Substitutions in an antibody Fv against a heme-degrading monooxygenase

The binder covers a mixed surface of helices, strands and loops on the heme-degrading monooxygenase of Shouchella clausii, where nonpolar patches lie among charged side chains. All structures and binding effects here are model predictions, not experimental findings.

Target sequence: MVIVANKTLIRKGEGHKLVKRFDKIGKIEMQKGFLGLEVLVNAKEKEVDEVTISTRWETKADFHAWTKSEAFREAHSGRNARPDYILGNEIEFYDVEVVRMPIAQAQ

Starting Fv: VH: QVQLVQSGAEVKKPGASVKVSCKASGYDFDDYFINWVRQAPGQGLEWMGWINILLGKTNYAQKVQGRVTMTADTSTSTAYMDLRSLRSDDTAVYYCARSFALTTLLEMDVWGQGTTVTVSS VL: DIVMTQTPLSLSVTPGQPASISCKSSQSEYKSVLYLFLYWYLQKPGQPPQLLIYKASKRASGVPDRFSGSGSGTDFTLKISRVEAEDVGIYYCMQDFRGQGTFGQGTKVEIK

Structure prediction before any mutation:
């Protein structure tokens, strides 16, 4: 299992614009090996907003297949192209070695 | 082996166009931008722009905006830079260089050998 | 327009001695994050440029540990702890803030 963390630096006060793009389920949820997505906001930065899109995948190969898919191209084309409020981004890959889950609890 | 191989030297007259090629091998062509960087004789490096191979999108330096077109052919793993309305100050060595396509960071880790373009009367 | 200013423009070093190159960005905003967009390249004689440092301080693959980068805000430094003959060439800082690449003028390093 891998986590792909896309840490995005955004013009101060505009981080909500990136968060809003993830309000609805997209085509990524249908991708082979997709295990989940979280949108993480770091409010500590003084000059920028920091928003990280964290995705979990069964394998790194499943992530690479997603980046070559038509669904990925649609998500990054037209009005979804890189917005002017994004100053830059960096991507980190994490191999998940250990997962600890809560023991059964009331549903 | 990861490699970028460029087309040969060009001699052009003012007002002409030049098209430089950059053939990639040893890696997945779609995973990287191709950047173009030029260097006039005895001068420093000047970034000209990049092409996102996967999405077909380009980003040009303002100085060359309107005169440059960057394209790619994924079937041949080849990028192209077409510079129009050539002037004598376009005389330079033109480099292609790759950077990872999933970031906006221009971490150019592999470079072509360079293509000399001479613009003279 | 961002301008990247390098000092000195030329440096003559006795082999085995240290070298230090400064780079200053004219970017007036977002200074606390500019280091993420700061690179150093070396162009050896007759060769294309090669990446030395990214994110102001991280060495690229295969770069010897005698090369180190530092800096914050708008002021950045490349240091070579002991200059070797293979380190001769022109050193460029570069910043790609907001996807526009800008190189410094270059610093020529020679062996004395």
């Amino acid at each position: 299992m891998v986590i792909v963390a896309n840490k995005t630096l955004i013009r101060k006060g505009e981080g909500h614009k990136l968060v809003k793009r993830f309000d609805k389920i997209g085509k990524i949820e249908m991708q082979k090996g997709f295990l989940g997505l979280e949108v993480l906001v770091n409010a500590k930065e003084k000059e920028v907003d920091e928003v990280t899109i964290s995705t979990r995948w069964e394998t790194k190969a499943d992530f690479h297949a997603w980046t070559k898919s038509e669904a990925f191209r649609e998500a990054h084309s037209g009005r979804n192209a890189r917005p002017d409020y994004i100053l830059g981004n960096e991507i980190e890959f994490y191999d998940v070695e250990v997962v600890r889950m809560p023991i059964a609890q009331a549903q | 082996q990861v490699q970028l191989v460029q087309s040969g030297a060009e001699v052009k007259k003012p007002g002409a166009s030049v098209k430089v090629s950059c053939k990639a091998s040893g890696y997945d062509f779609d995973d990287y931008f191709i950047n173009w960087v030029r260097q006039a004789p005895g001068q420093g490096l000047e970034w000209m722009g990049w092409i996102n191979i996967l999405l077909g999108k380009t980003n040009y330096a303002q100085k060359v905006q309107g005169r440059v077109t960057m394209t790619a052919d994924t079937s041949t793993s080849t990028a192209y830079m077409d510079l129009r309305s050539l002037r004598s100050d376009d005389t330079a060595v033109y480099y292609c260089a790759r950077s990872f396509a999933l970031t906006t960071l221009l971490e150019m880790d592999v470079w072509g050998q360079g293509t000399t373009v001479t613009v003279s009367s | 327009d961002i301008v990247m200013t390098q000092t000195p423009l030329s440096l003559s070093v006795t082999p085995g001695q240290p070298a230090s190159i400064s780079c200053k960005s004219s970017q007036s905003e977002y200074k606390s994050v500019l280091y993420l967009f700061l690179y150093w390249y070396l162009q050896k004689p007759g060769q294309p440029p090669q990446l030395l440092i990214y994110k102001a301080s991280k060495r690229a693959s295969g770069v010897p540990d005698r090369f180190s980068g530092s800096g914050s805000g708008t002021d950045f430094t490349l240091k070579i702890s002991r200059v070797e003959a293979e380190d001769v060439g022109i050193y460029y800082c570069m910043q790609d803030f907001r996807g526009q690449g800008t190189f410094g003028q270059g610093t020529k390093v020679e062996i004395k």

Numbering runs sequentially along each chain. Binder residues carry VH or VL, and residues without a prefix belong to the target.

At the start, CDR-H1 pairs with K68, CDR-H2 rests on the helical F72, R73 and H76, and CDR-H3 lies along the strand residues N89 to I91. CDR-L1 meets L9, E47, V48 and L87, CDR-L2 pairs with E90 and E92, and CDR-L3 sits against L87. Each mutant is made from and compared with the reference, meaning the best design so far.

1. Does VH K57E with VL R98Y/Q100R help or hurt predicted binding? Neither, so the reference stays. VH E57 forms a salt bridge with R82, where lysine only grazes the target. VL Y98 removes a positive charge beside R11 and stays against L87, but loses arginine's hydrogen bonds to the D84 and L87 backbones. VL position 100 makes no lasting contact either way. Gains and losses may cancel.

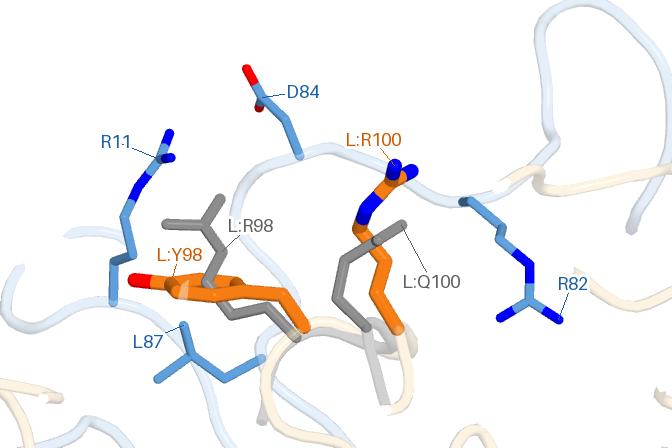
VL R98Y/Q100R with R11, R82, D84 and L87, showing old side chains in gray, new ones in orange and target residues in blue. Only one of the repeated predictions is pictured each time, with dashes for its possible hydrogen bonds; the text counts only contacts that most of the models share.

2. Is there any binding penalty from VH L54E? Yes, a large one is predicted. The CDR-H2 leucine lies against F72 while its backbone hydrogen-bonds to R73. The mutant cannot be placed reliably, so its contacts are unknown, but a carboxylate is probably a poor partner for that aromatic ring.

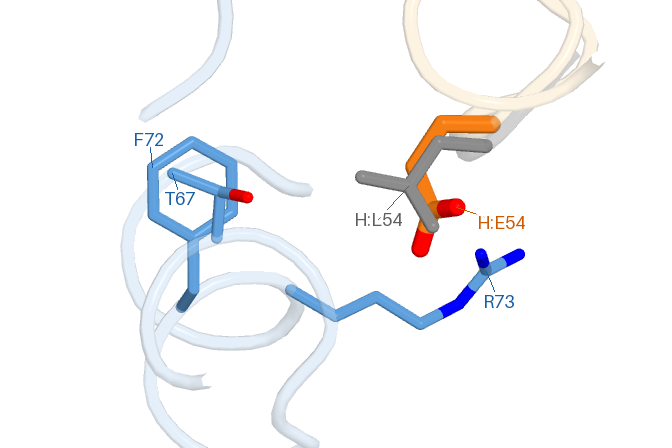
VH L54E with the target's T67, F72 and R73.

3. True or false: the mutant with VH D28T/T103S and VL G99A is predicted to bind less tightly than the reference. False; modelled binding is roughly equal, and the reference stands. VH T28 gives up a salt bridge to K68, which VH D31 still engages. VH S103 trades packing along N89, E90 and I91 for a hydrogen bond to the N89 backbone, perhaps an even exchange. VL A99, like glycine, only brushes R82.

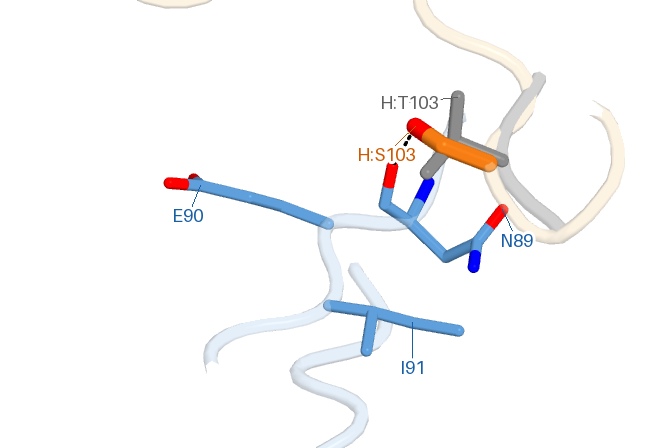
VH T103S beside N89, E90 and I91.

4. Might VH T104W with VL F37W/K55N make a weaker binder? Yes, a far weaker one in the prediction. In the reference, VH T104 hydrogen-bonds to N89 and touches R82, VL F37 covers L9, L87 and G88, and VL K55 pairs with E90 and E92. No dependable structure emerges for the mutant. The bulky tryptophans may crowd the strands, but no single substitution can be blamed.

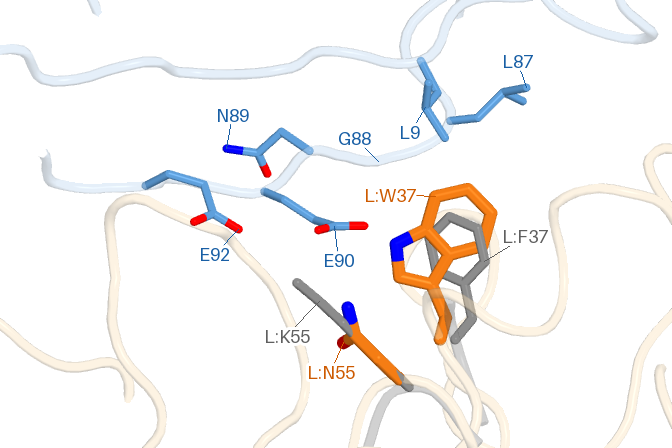
VL F37W/K55N with L9, L87, G88, E90 and E92.

5. What does VH T104S/L105Y do to affinity for the target? It lowers predicted affinity sharply. These CDR-H3 neighbors ordinarily sit along the strand, threonine at N89 and leucine on E90. Serine removes a methyl branch and tyrosine adds a ring. With the mutant's placement uncertain, this comparison cannot separate their effects.

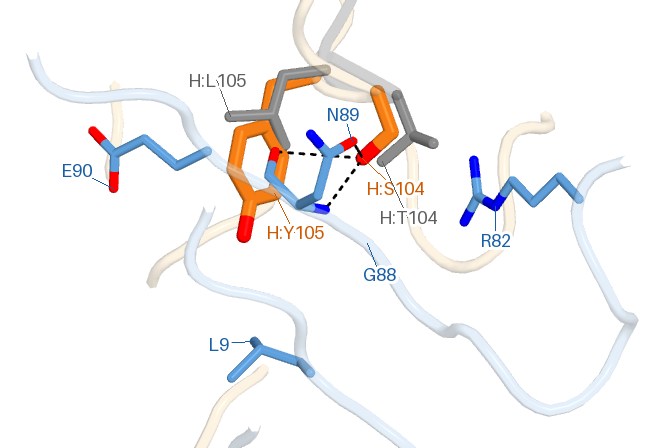
VH T104S/L105Y among L9, R82, G88, N89 and E90.

6. Does VH L105Y alone help or hurt? Neither, by prediction, and leucine stays. Tyrosine keeps the E90 contact and reaches N89, while some packing elsewhere on T67, I91 and L9 disappears. This tolerance suggests that the previous loss comes from VH T104S, either alone or in combination with the tyrosine.

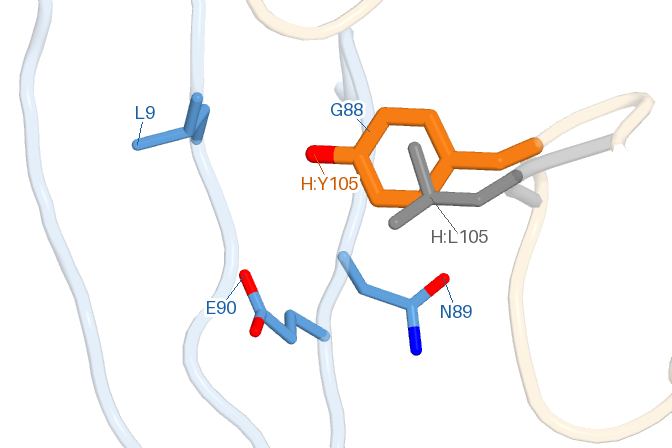
VH L105Y near L9, G88, N89 and E90.

7. Does VH T104L carry a binding penalty? Yes, the model predicts one. Leucine lies against R82, I86 and N89 and still hydrogen-bonds through its backbone, but lacks the hydroxyl that threonine offers the N89 backbone. The salt bridges from VH D28 to K68 and VL K55 to E92 also go. Taken with the serine mutant, this suggests that threonine's compact, branched shape matters here, and that a hydroxyl alone may not suffice.

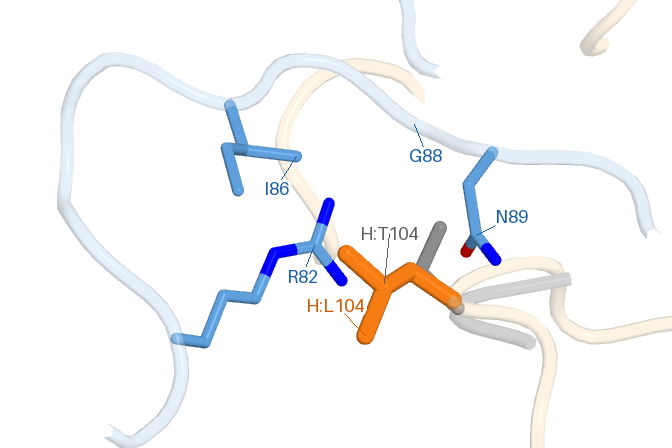
VH T104L with R82, I86, G88 and N89.

8. True or false: VL K55H loosens predicted binding. False; it is expected to be about equal, and lysine is retained. In CDR-L2, histidine replaces the salt bridges to E90 and E92 with a hydrogen bond and packing at E90. A polar partner seems adequate for this acidic spot, even without a full positive charge.

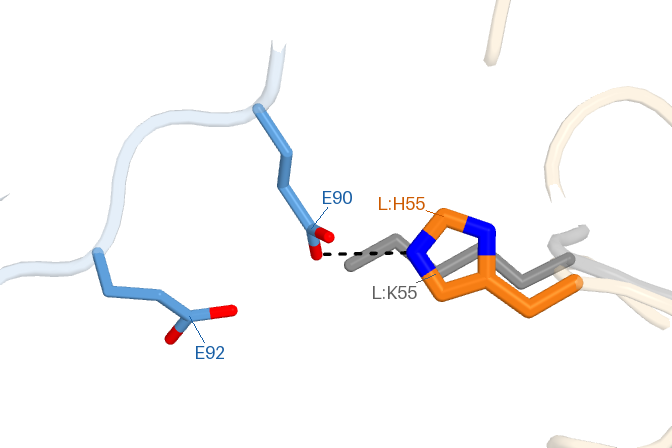
VL K55H beside E90 and E92.

9. Would VH T104W with VL F37M/R98K weaken the binder? Yes, it is predicted to be weaker. The original residues all engage the strand from L87 to N89, and the model cannot settle where their replacements sit. Tryptophan at VH 104 again accompanies a loss, which fits a shortage of room, although it again comes with other substitutions.

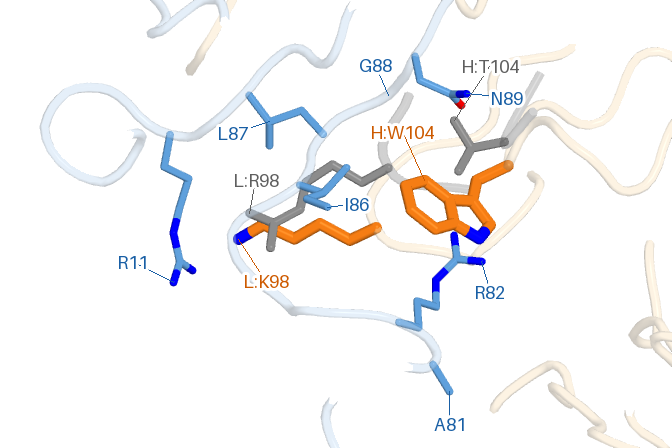
VH T104W and VL R98K with R11, R82, I86, L87 and N89.

10. How does VH F100Y with VL L36I/F97L affect affinity? It raises predicted affinity slightly, and this mutant becomes the reference. VH Y100 just reaches H64 and F93, where phenylalanine has no lasting contact. VL I36 settles against E90, which leucine only skims, while VL L97 keeps little of phenylalanine's contact with L87. The small gain belongs to the set as a whole.

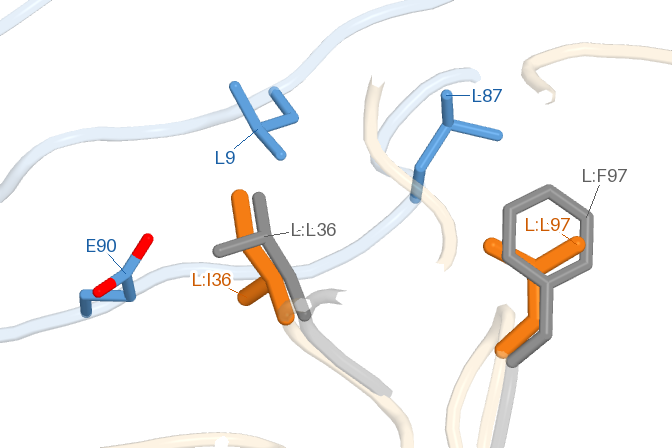
VL L36I/F97L near L9, L87 and E90.

11. Does VH L54I help or hurt? Neither; computed binding is similar, so the reference holds. Isoleucine stops packing against R73 but keeps the backbone hydrogen bond to it and the contact with F72. Set beside the glutamate mutant, this suggests that nonpolar character matters more here than exact branching.

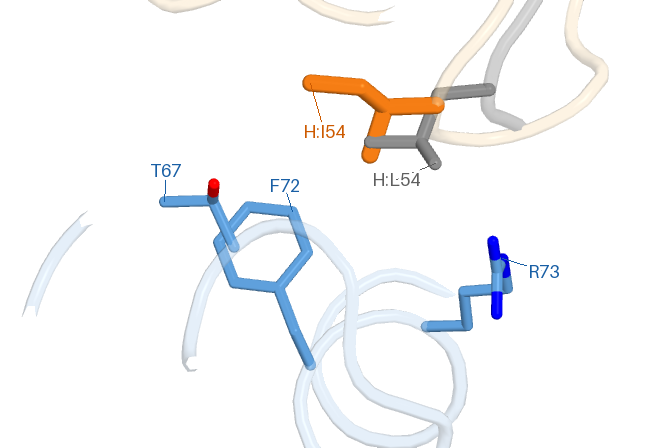
VH L54I with T67, F72 and R73.

12. Any binding penalty from VH K57Q? None; the model predicts a gain, and glutamine joins the reference. Lysine rests against A81, whereas glutamine hydrogen-bonds to the H76 backbone. A neutral amide plausibly suits this spot better, enough to outweigh the loss of a backbone hydrogen bond from VL Y30 to E47.

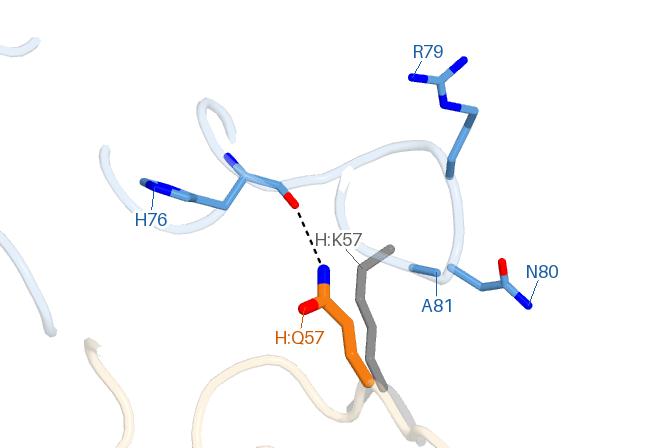
VH K57Q beside H76, R79, N80 and A81.

13. True or false: the VL I36L mutant is expected to bind less tightly than the reference. False; predicted binding is much the same, and isoleucine stays. The restored leucine leaves E90 and only grazes L9, while VH D30 gains a salt bridge to K68. Either isomer seems acceptable, which hints that VL L36I contributes little to the gain in mutant 10.

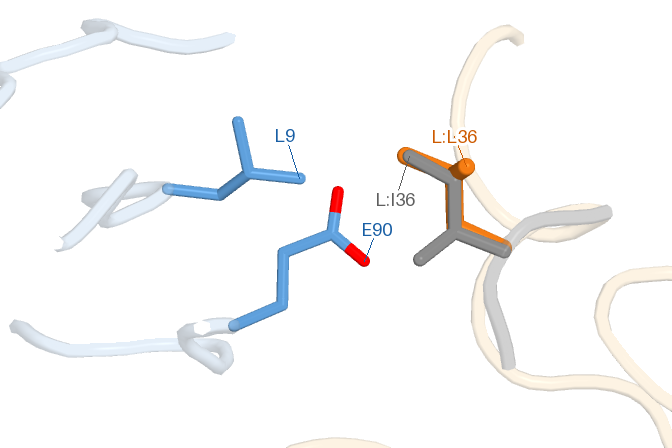
VL I36L with L9 and E90.

14. Could VL L97V make this a weaker binder? Yes, modelled binding weakens. Leucine and valine both make only glancing contact with L87, so the local contacts do not explain the result. Elsewhere, VH L55 leaves R73 and VL I36 shifts from E90 to L9, so the shorter side chain may act indirectly.

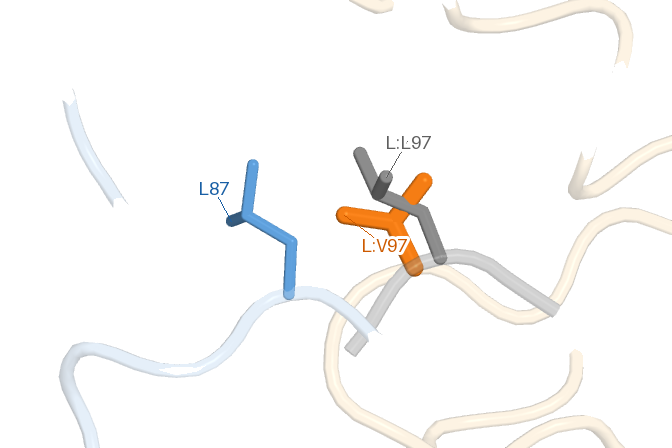
VL L97V beside L87.

15. What does VL K58N/R98Y do to affinity? It raises computed affinity, and both substitutions are carried forward. VL position 58 has no stable target contact before or after. VL Y98 replaces a like charge near R11 with a ring lying against R11, I86 and L87, and it keeps the backbone hydrogen bond to L87 that is lost in mutant 1. Tyrosine is a plausible contributor, but it is never tested alone, and its earlier appearance brings no net gain.

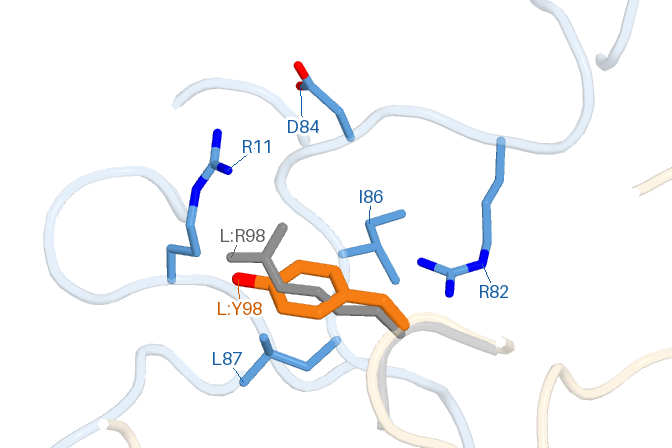
VL R98Y among R11, R82, D84, I86 and L87.

16. Does VH Q57L/T103L help or hurt? It hurts predicted binding badly. Leucine cannot reproduce the side-chain hydrogen bond from VH Q57 to H76, and it may be too large where VH T103 meets N89. Both explanations are tentative, since the substitutions come together and the mutant has no trustworthy modelled position.

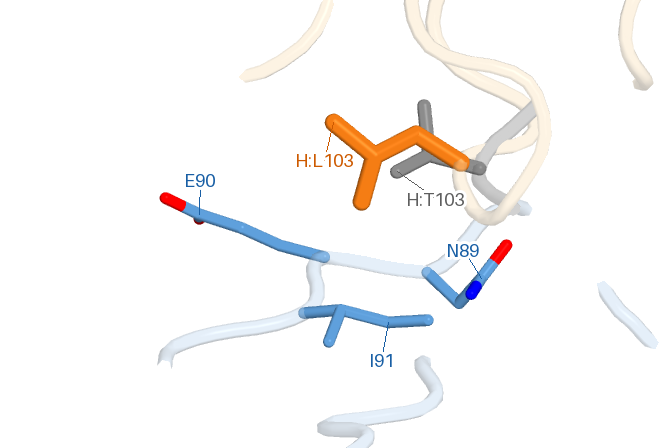
VH T103L near N89, E90 and I91.

17. Is there a binding penalty for VL D96S? None; predicted binding improves, making this the new reference. Aspartate has no lasting target contact and serine merely brushes L87, so direct contacts explain little. VH W50 and VH N59 now lie against R82, while VH T104 loses its R82 contact and its bond to the N89 backbone, and VH L105 leaves E90. Removing the charge may let neighboring loops settle differently.

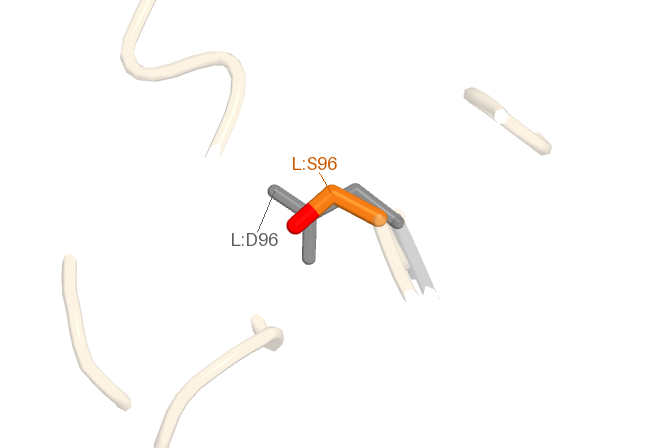
VL D96S, with no target residue near enough to be drawn.

18. True or false: the mutant with VH Q57M and VL I36E/Y98I is predicted to bind less tightly than the reference. True, by a large predicted margin. VH M57 still touches A81 but loses glutamine's hydrogen bonds to the H76 and A81 backbones. VL E36 gains a salt bridge to K7 while placing negative charge near E90. VL I98 holds L87 but gives up R11 and I86. Any of these could contribute, as could lost packing on F72 and R82.

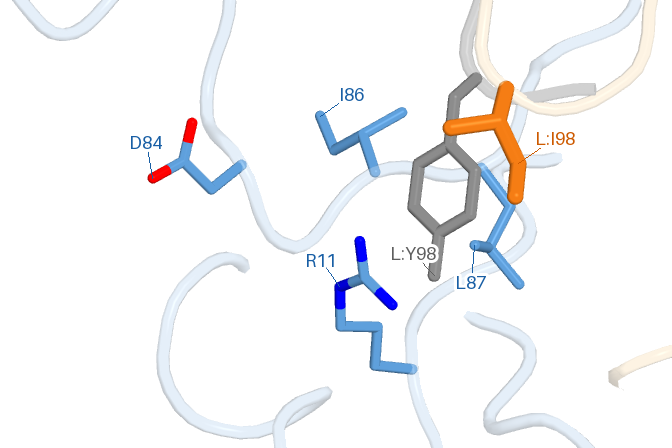
VL Y98I with R11, D84, I86 and L87.

The best design overall is mutant 17, which carries VH K57Q/F100Y and VL L36I/K58N/D96S/F97L/R98Y. It is predicted to bind far better than the starting Fv, and its interface is modelled with confidence.

Final Fv: VH: QVQLVQSGAEVKKPGASVKVSCKASGYDFDDYFINWVRQAPGQGLEWMGWINILLGQTNYAQKVQGRVTMTADTSTSTAYMDLRSLRSDDTAVYYCARSYALTTLLEMDVWGQGTTVTVSS VL: DIVMTQTPLSLSVTPGQPASISCKSSQSEYKSVLYIFLYWYLQKPGQPPQLLIYKASNRASGVPDRFSGSGSGTDFTLKISRVEAEDVGIYYCMQSLYGQGTFGQGTKVEIK

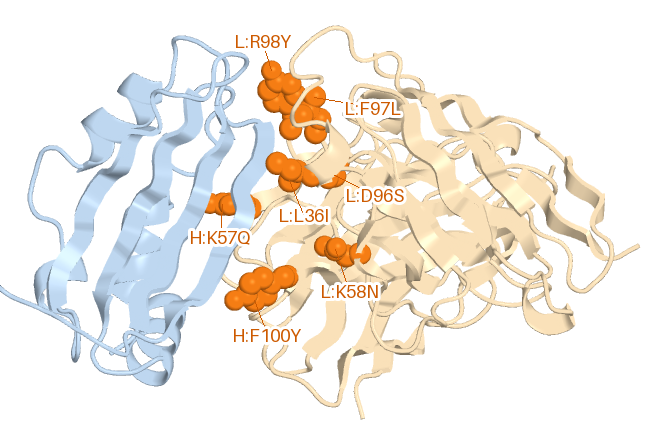
The whole final complex, with the target pale blue, the binder pale orange and side chains that differ from the start as orange spheres.

The predictions favor a binder that combines nonpolar packing with backbone hydrogen bonds. On the helical side, VH L54 and VH L55 cover F72, VH L102 spans F63, T67 and the strand residue I91, and CDR-H1 aspartates pair with K68. Leucine or isoleucine suits VH 54, and glutamine at VH 57 offers an amide to the H76 and A81 backbones. Beside N89, compact residues are preferred at VH 103 and VH 104, particularly threonine at the latter.

In the light chain, CDR-L1 hydrogen-bonds to E47 and lays VL F37 across L9, L87 and G88, while lysine or histidine at VL 55 serves E90. The favored CDR-L3 has a small neutral serine at VL 96, leucine over valine at VL 97, and a tyrosine at VL 98 that covers R11 while keeping its backbone bond to L87.

The predictions argue most directly against glutamate beside F72, leucine at VH 104 and valine at VL 97. With less certainty, because the evidence comes from combined substitutions, they also discourage added bulk at VH 103, tryptophan at VH 104, an acid near E90 and a nonpolar replacement for the amide at VH 57.